# Editing a nanobody against coronafacic acid synthetase

The target was bacterial coronafacic acid synthetase: MTMQSDKQSVIERIKKIVATQLDVDIPIDQIGNEDGFLSAIGVDSIGFIELRYQCEAEFDIKVKDEDFTPKNFLNCETLSAFILGKKETSKI

The starting nanobody, numbered sequentially along its chain: QVQLQESGGGLVQAGGSLRLSCAASGRTSIIIAMGWFRQAPGKEREFVAAVGTVFSETYYADSVKGRFTISRDNAKNTVFLQMNSLKPEDTAVYYCAGSRSFDGLESESAYDYWGKGTQVTVSS

Folding the sequences together gives this model.
């Protein structure tokens, strides 16, 4: 399993969370990897809190307050990179 | 669709403290950051402090660092500005502001919603 393959798997799982758990009205197949969660997808403040919680559960990680940042939570690309970085082996 | 209402202004002696509150109402989930600005007579409105409603960031103007503390109560959509060691130079109308963005929060242009302001007067 390559780093690119792991990242694609994480991105697809993030998209499922966004499309099904965050009360946004967007089909999963219309979520682009670099679509901003705020600017393009319309995730609001409540949605970001839920996204944090769902990512912790889905990927078995802890998102500390210091890591809960606009940069890490910008889009699927940046969030997947953060998640992979938190996992010690970079495996999903 | 978002309303901001400041409270807590008043007259205070130099060296004293005052706590401002800003309550947000309406469609508050679109507000990603809230900030305080102030305007003294004859001067341009200037940034004081900001805090994210979601992300854990605070920002302060250099002139207030160590004296002012911004905090929030997201359950009540309220931000607070604790102002300690007040000086006559802090006399101004203080405005609460709300942003739909988390970039450029030290600039007025980042903020879409504004309160009416509350007067703070610090006597010598």
């Amino acid at each position: 399993m390559t780093m690119q393959s792991d990242k694609q798997s994480v991105i697809e799982r993030i998209k499922k969370i966004v499309a099904t758990q965050l009360d946004v009205d967007i089909p999963i197949d219309q979520i682009g990897n670099e679509d901003g969660f705020l600017s393009a997808i319309g995730v609001d403040s409540i949605g970001f809190i839920e996204l944090r919680y769902q990512c912790e559960a889905e990927f078995d990680i802890k998102v500390k307050d210091e890591d809960f940042t606009p940069k890490n939570f910008l889009n699927c690309e940046t969030l997947s990179a953060f998640i992979l970085g938190k996992k010690e082996t970079s495996k999903i | 669709q978002v309303q901001l209402q400041e409270s807590g202004g008043g007259l205070v002696q130099a060296g004293g403290s005052l706590r401002l509150s800003c309550a947000a109402s309406g469609r508050t989930s679109i507000i990603i950051a809230m900030g305080w600005f102030r305007q003294a007579p004859g001067k341009e409105r200037e940034f004081v402090a900001a805090v994210g409603t979601v992300f854990s960031e605070t920002y302060y103007a250099d002139s207030v660092k160590g004296r002012f503390t911004i905090s929030r109560d997201n359950a009540k959509n309220t931000v607070f500005l604790q102002m300690n060691s007040l000086k006559p130079e802090d006399t101004a109308v203080y405005y609460c502001a709300g942003s739909r963005s988390f970039d450029g929060l030290e600039s007025e242009s980042a903020y879409d919603y504004w309160g009416k302001g509350t007067q703070v007067t610090v006597s010598s």

All structures and binding changes here were computed, not measured in the laboratory.

## Step 1: p.Ser56Pro + p.Phe102Leu

The binder's Ser56 in CDR2 grazed target Asp65 and Phe68, and its Phe102 in CDR3 rested on target Leu38 and Pro70. The predicted effect of the pair was weaker binding. Pro56 made no lasting contact and Leu102 reached only Pro70, so lost hydrophobic coverage may have contributed.

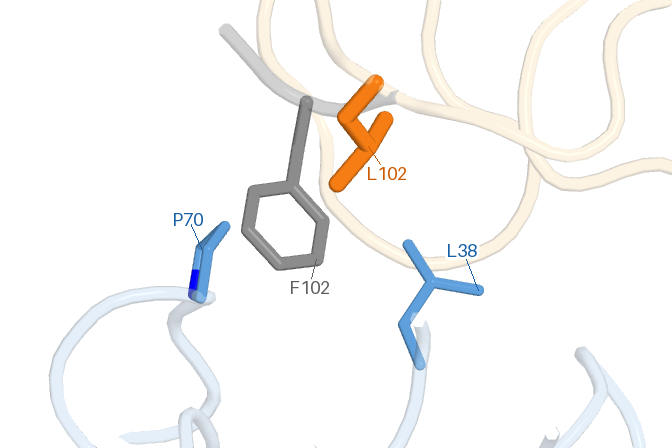
Edit p.Phe102Leu beside target Leu38 and Pro70, with the old side chain gray, the new one orange and target residues blue. Only one of the repeated predictions is pictured each time, with dashes for its possible hydrogen bonds; the text goes by what most predictions agree on, which may be fewer bonds.

## Step 2: p.Phe55Tyr + p.Arg100Trp

Phe55 in CDR2 nestled among target Phe48, Phe68, Thr69, Pro70 and Phe73, while Arg100 in CDR3 brushed target Leu38. Once both edits were introduced, the predicted interaction weakened sharply. No reliable binding arrangement emerged, and this step alone could not assign blame.

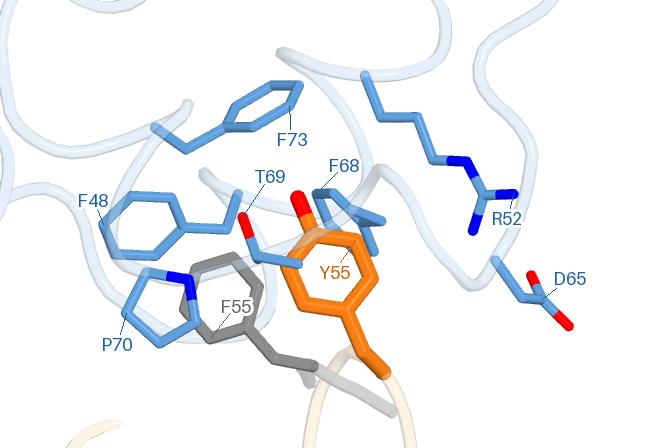
Edit p.Phe55Tyr overlaid on the baseline pose, with target Phe48, Arg52, Phe68, Pro70 and Phe73.

## Step 3: p.Arg100Leu + p.Phe102Tyr

Both original CDR3 residues met target Leu38, and Phe102 also covered target Pro70. At first pass, the edits seemed to hurt predicted binding. The binder's placement became uncertain, leaving no contacts to explain the decline.

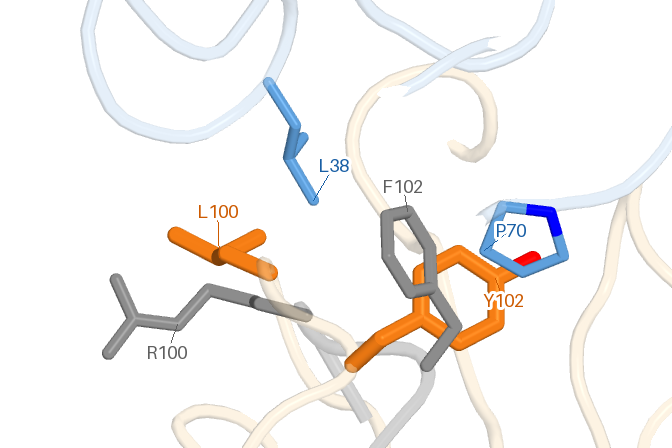
Edits p.Arg100Leu + p.Phe102Tyr near target Leu38 and Pro70.

## Step 4: p.Phe55Tyr

This edit alone added a hydroxyl to the ring lying in the target's cluster of phenylalanines. The computed effect was much weaker binding. Again the complex could not be placed reliably. The nonpolar pocket probably offered neither room nor a hydrogen-bond partner for the hydroxyl, which could also account for step 2.

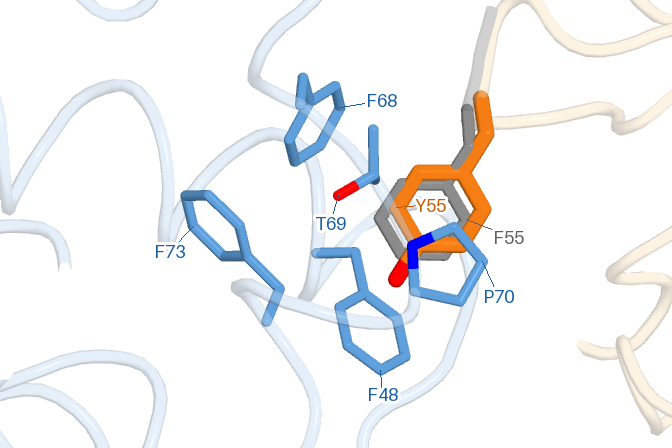
Edit p.Phe55Tyr among target Phe48, Phe68, Thr69, Pro70 and Phe73.

## Step 5: p.Gly52Tyr + p.Ser56Pro

In CDR2, Gly52 had no lasting target contact, and Ser56 skimmed target Asp65 and Phe68. With these edits, the predicted interaction strengthened, and the variant became the baseline. Tyr52 lay against target Pro70, Pro56 kept the light contacts, and binder Phe102 gained target Leu74. Aromatic rings pack well on proline, and Pro56 may have stiffened the loop, but neither contribution was isolated.

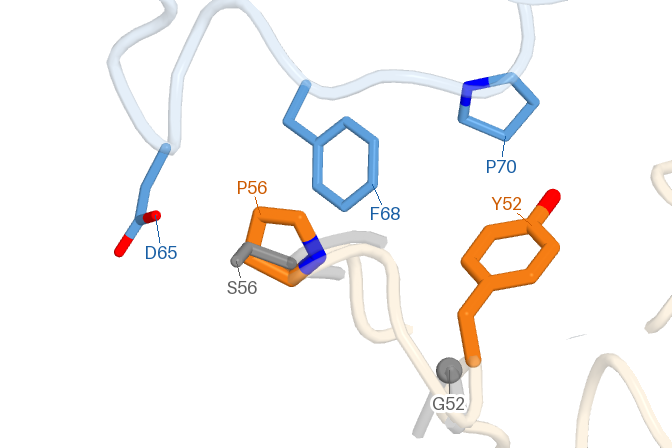
Edits p.Gly52Tyr + p.Ser56Pro beside target Asp65, Phe68 and Pro70.

## Step 6: p.Ser29His + p.Glu57Tyr

Ser29 in CDR1 hydrogen-bonded to target Asp44 and Ser45 and touched Ile46; Glu57 in CDR2 leaned on target Thr69. The pair appeared to hurt predicted binding. His29 kept the Ser45 bonds but lost the one to Asp44, while Tyr57 bonded to the backbone of target Glu66. The new bond may not have repaid the loss.

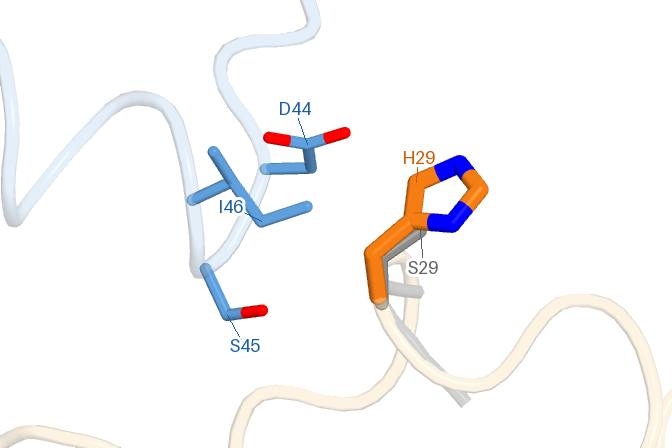
Edit p.Ser29His beside target Asp44, Ser45 and Ile46.

## Step 7: p.Val54Ala

Val54 in CDR2 touched target Ser45, Ile49 and Phe68. The predicted effect of trimming it was stronger binding, and the edit joined the baseline. Ala54 touched only Ser45, and binder Ser29 lost a backbone bond to that residue. The contacts did not explain the gain, though branched valine may have crowded the site.

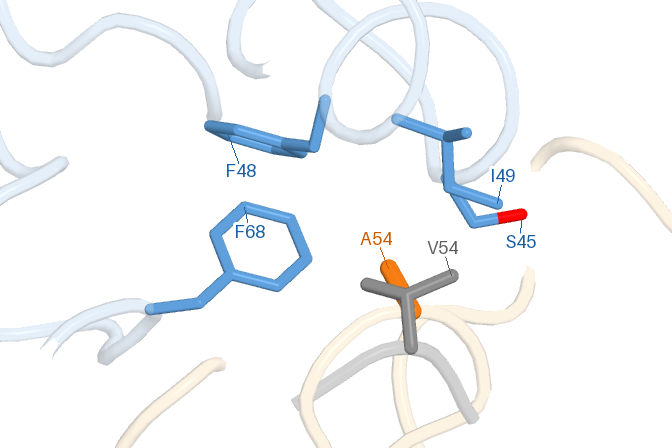
Edit p.Val54Ala near target Ser45, Phe48, Ile49 and Phe68.

## Step 8: p.Glu57Gln

Glu57 now made only glancing contact with target Pro70. Once glutamine was introduced, the modelled interaction strengthened, giving a new baseline. Gln57 hydrogen-bonded to the backbone of target Asp65 and Phe68 and rested on Thr69, although binder Phe102 lost target Leu74. An amide can donate hydrogen bonds where a carboxylate cannot, and removing negative charge near Asp65 probably helped too.

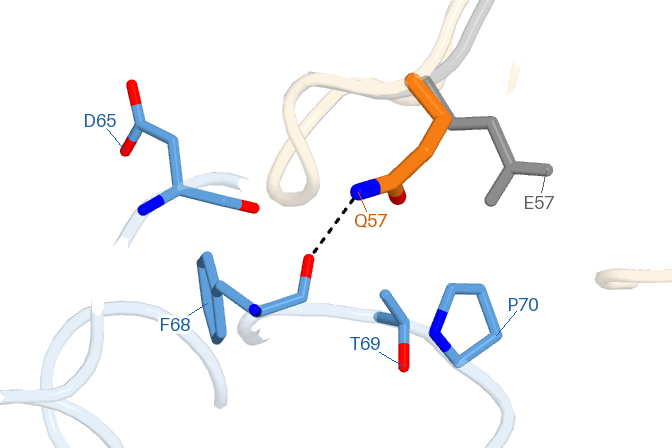
Edit p.Glu57Gln with target Asp65, Phe68, Thr69 and Pro70.

## Step 9: p.Tyr52Leu + p.Pro56Asn

Tyr52 covered target Pro70, and Pro56 by now sat firmly against target Asp65 and Phe68. Replacing them seemed to hurt predicted binding badly. Leu52 still met Pro70, but Asn56 only brushed Phe68, and binder Gln57 lost its Asp65 bond. Bonds to target Ser45 shifted from binder Ile31 and Thr53 to Ser29. A looser CDR2 was a plausible cause.

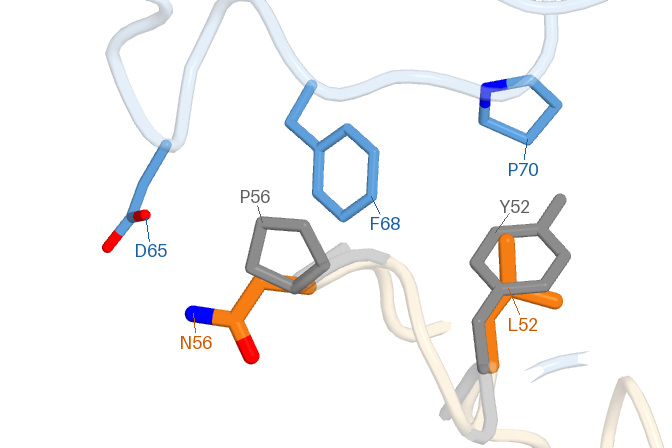
Edits p.Tyr52Leu + p.Pro56Asn near target Asp65, Phe68 and Pro70.

## Step 10: p.Ser29Gln + p.Ile32Leu

In the baseline's CDR1, Ser29 touched only target Asp44, and Ile32 met target Leu38 and Phe48. The modelled effect was stronger binding, and both edits were carried forward. Gln29 lay along Asp44 and Ile46 of the target, and its backbone took over the bonding to target Ser45 from binder Ile31 and Thr53. Leu32 met Leu38 and Ser45, and binder Ala54 gained target Ile49. Together the edits may have seated CDR1 better.

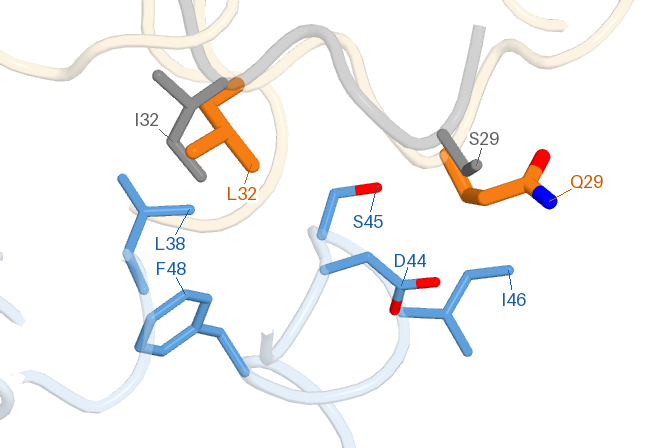
Edits p.Ser29Gln + p.Ile32Leu with target Leu38, Asp44, Ser45, Ile46 and Phe48.

## Step 11: p.Phe102Tyr

Phe102 now spanned target Leu38, Phe48 and Pro70. Once the hydroxyl was added, the predicted interaction weakened greatly. Tyr102 retained only Pro70, and binder Gln29 lost its hold on target Asp44 and Ser45. The hydroxyl probably fitted poorly on this nonpolar patch and shifted the binder enough to disturb CDR1.

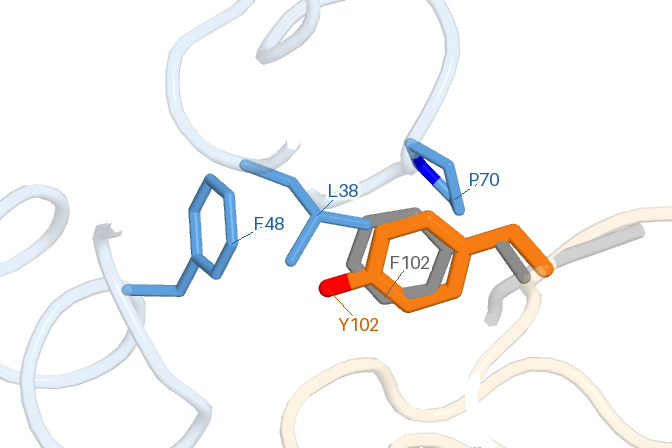
Edit p.Phe102Tyr beside target Leu38, Phe48 and Pro70.

## Step 12: p.Arg100Ser + p.Phe102Arg

Arg100 skimmed target Leu38, next to the patch covered by Phe102. The pair appeared very harmful to predicted binding. Ser100 made no lasting contact, Arg102 lay on target Pro70 and Leu74, and CDR1 lost its bonds to target Ser45. A charged side chain was probably a poor cover for Leu38 and Phe48, which it left.

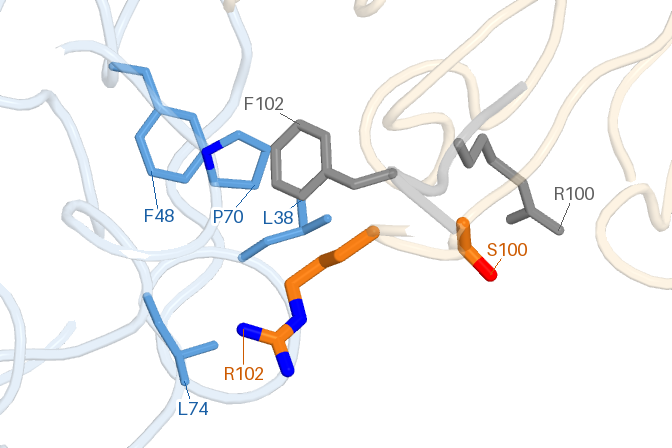
Edits p.Arg100Ser + p.Phe102Arg near target Leu38, Phe48, Pro70 and Leu74.

## Step 13: p.Ala54Tyr + p.Pro56Leu

Ala54 sat against target Ser45 and Ile49, and Pro56 against target Asp65 and Phe68. The predicted effect was far weaker binding. No dependable complex was obtained. Added bulk on both sides of binder Phe55 may have kept it out of its pocket.

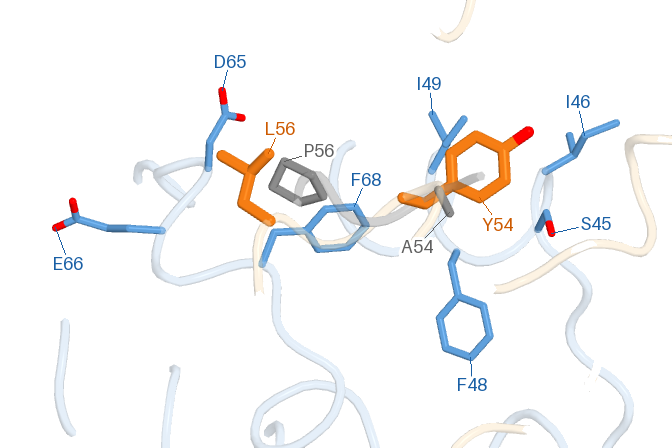
Edits p.Ala54Tyr + p.Pro56Leu near target Ser45, Ile49, Asp65 and Phe68.

## Step 14: p.Gln29Phe + p.Ala54Val

Gln29 touched target Asp44 and Ile46 and bonded to Ser45; Ala54 met target Ser45 and Ile49. With both replaced, the modelled interaction weakened markedly. Phe29 merely grazed Ser45, and Val54 exchanged Ile49 for target Phe68. Lost backbone bonds and the return of the valine removed in step 7 may both have mattered.

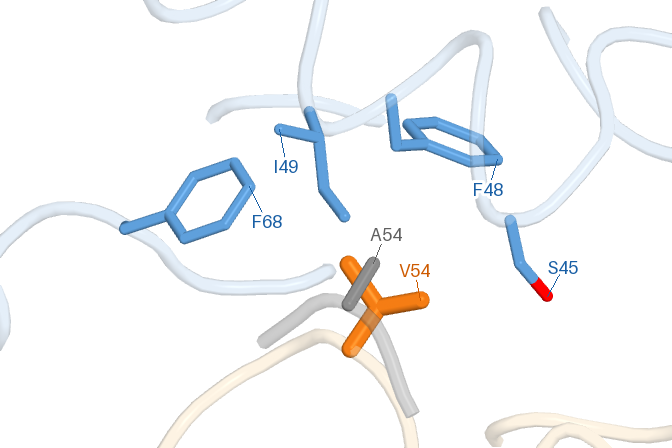
Edit p.Ala54Val among target Ser45, Phe48, Ile49 and Phe68.

## Step 15: p.Thr53Asn

Thr53 in CDR2 lightly touched target Ser45 and Ile49. The edit seemed to hurt predicted binding severely. Asn53 still brushed Ser45, but binder Gln29 lost its Asp44 contact and Ser45 bonds. Threonine may therefore have helped to position the neighbouring loops despite its slight direct contact.

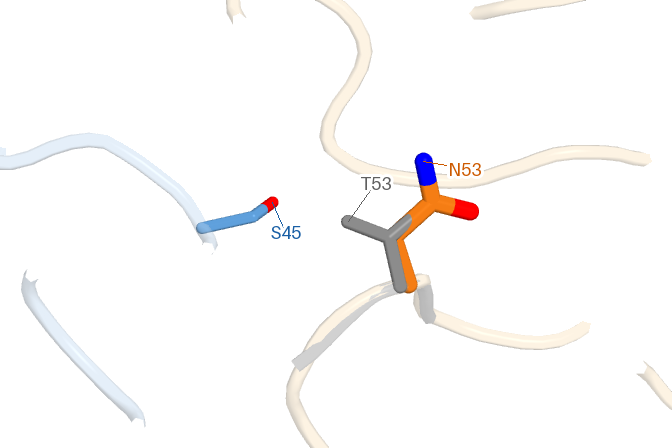
Edit p.Thr53Asn beside target Ser45.

## Step 16: p.Ile31Phe + p.Phe102Trp

Ile31 in CDR1 grazed target Ser45, while Phe102 bridged target Leu38, Phe48 and Pro70. The computed effect was much weaker binding. Phe31 added no contact and Trp102 lost Leu38. Binder Thr53 gained a bond to Ser45, but Gln29 lost its own. Either larger ring could have displaced CDR1.

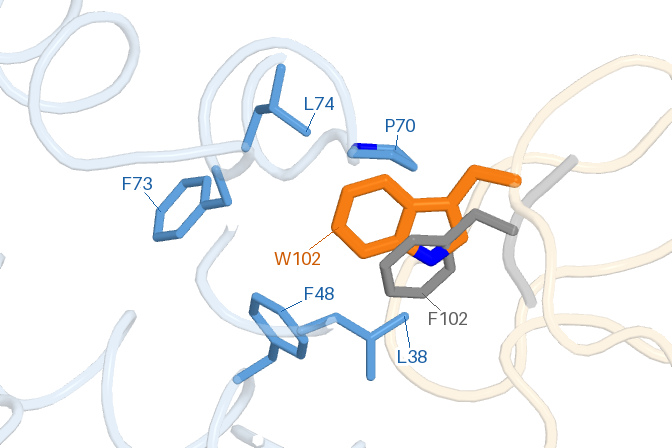
Edit p.Phe102Trp with target Leu38, Phe48, Pro70, Phe73 and Leu74.

## Step 17: p.Thr53Ser + p.Phe55Leu

Thr53 skimmed target Ser45 and Ile49, and Phe55 filled the target's aromatic pocket. Once both were made smaller, the predicted interaction weakened steeply. The binding arrangement became uncertain. Leucine may have underfilled the pocket, although Ser53 could share the blame.

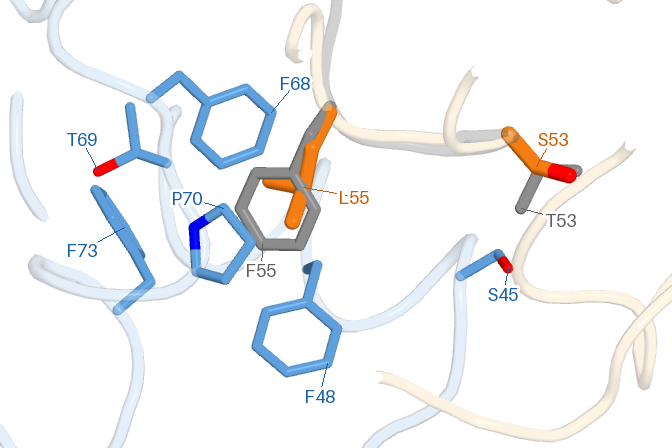
Edits p.Thr53Ser + p.Phe55Leu near target Ser45, Phe48, Phe68, Pro70 and Phe73.

## Step 18: p.Pro56Arg + p.Phe102Leu

Pro56 rested on target Asp65 and Phe68, and Phe102 on target Leu38, Phe48 and Pro70. The pair appeared to damage predicted binding heavily. Arg56 formed a salt bridge with Asp65 but left Phe68, Leu102 lost Phe48, and binder Gln57 lost both bonds to the target backbone. One charge pair apparently could not offset those losses.

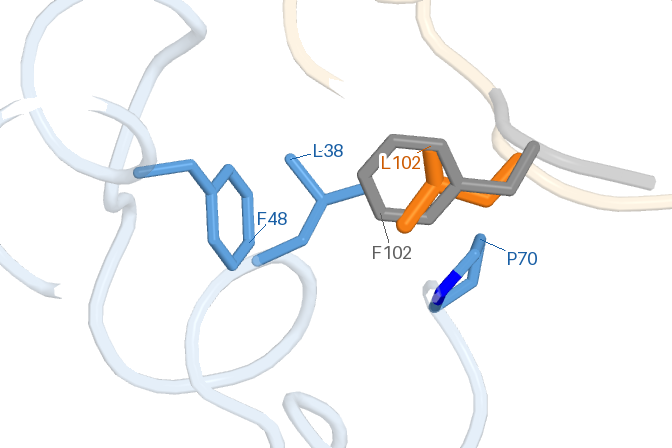
Edit p.Phe102Leu beside target Leu38, Phe48 and Pro70.

## The final design

The best design was the baseline from step 10: QVQLQESGGGLVQAGGSLRLSCAASGRTQIILAMGWFRQAPGKEREFVAAVYTAFPQTYYADSVKGRFTISRDNAKNTVFLQMNSLKPEDTAVYYCAGSRSFDGLESESAYDYWGKGTQVTVSS

It carried p.Ser29Gln + p.Ile32Leu + p.Gly52Tyr + p.Val54Ala + p.Ser56Pro + p.Glu57Gln. Its interface was modelled with confidence, and its predicted binding was far stronger than that of the starting nanobody.

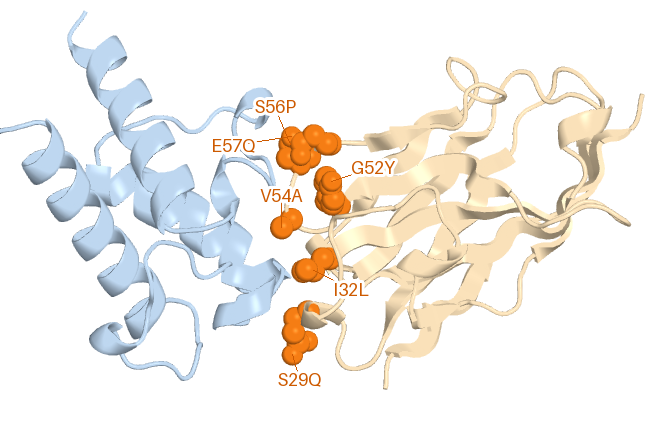
The final complex, with the target pale blue, the binder pale orange and the side chains changed from the start as orange spheres.

## What the target wants from a binder

The predictions favored two phenylalanines: binder Phe55 among target Phe48, Phe68, Thr69, Pro70 and Phe73, and binder Phe102 across target Leu38, Phe48 and Pro70. A hydroxyl on either was costly by itself, and every other replacement tried, always alongside a second edit, also lowered predicted binding.

Elsewhere in CDR2, they favored a small Ala54, a retained Thr53, and a neutral Gln57 bonding to the backbone of target Asp65 and Phe68. Tyr52 on target Pro70 and Pro56 on target Asp65 and Phe68 were favored as a pair. So were CDR1's Gln29, with its backbone bonded to target Ser45, and Leu32, against target Leu38.

The predictions argued against polar groups on the hydrophobic patches, bulk at binder position 54, negative charge at 57, and trading established packing or backbone bonds for one new polar contact.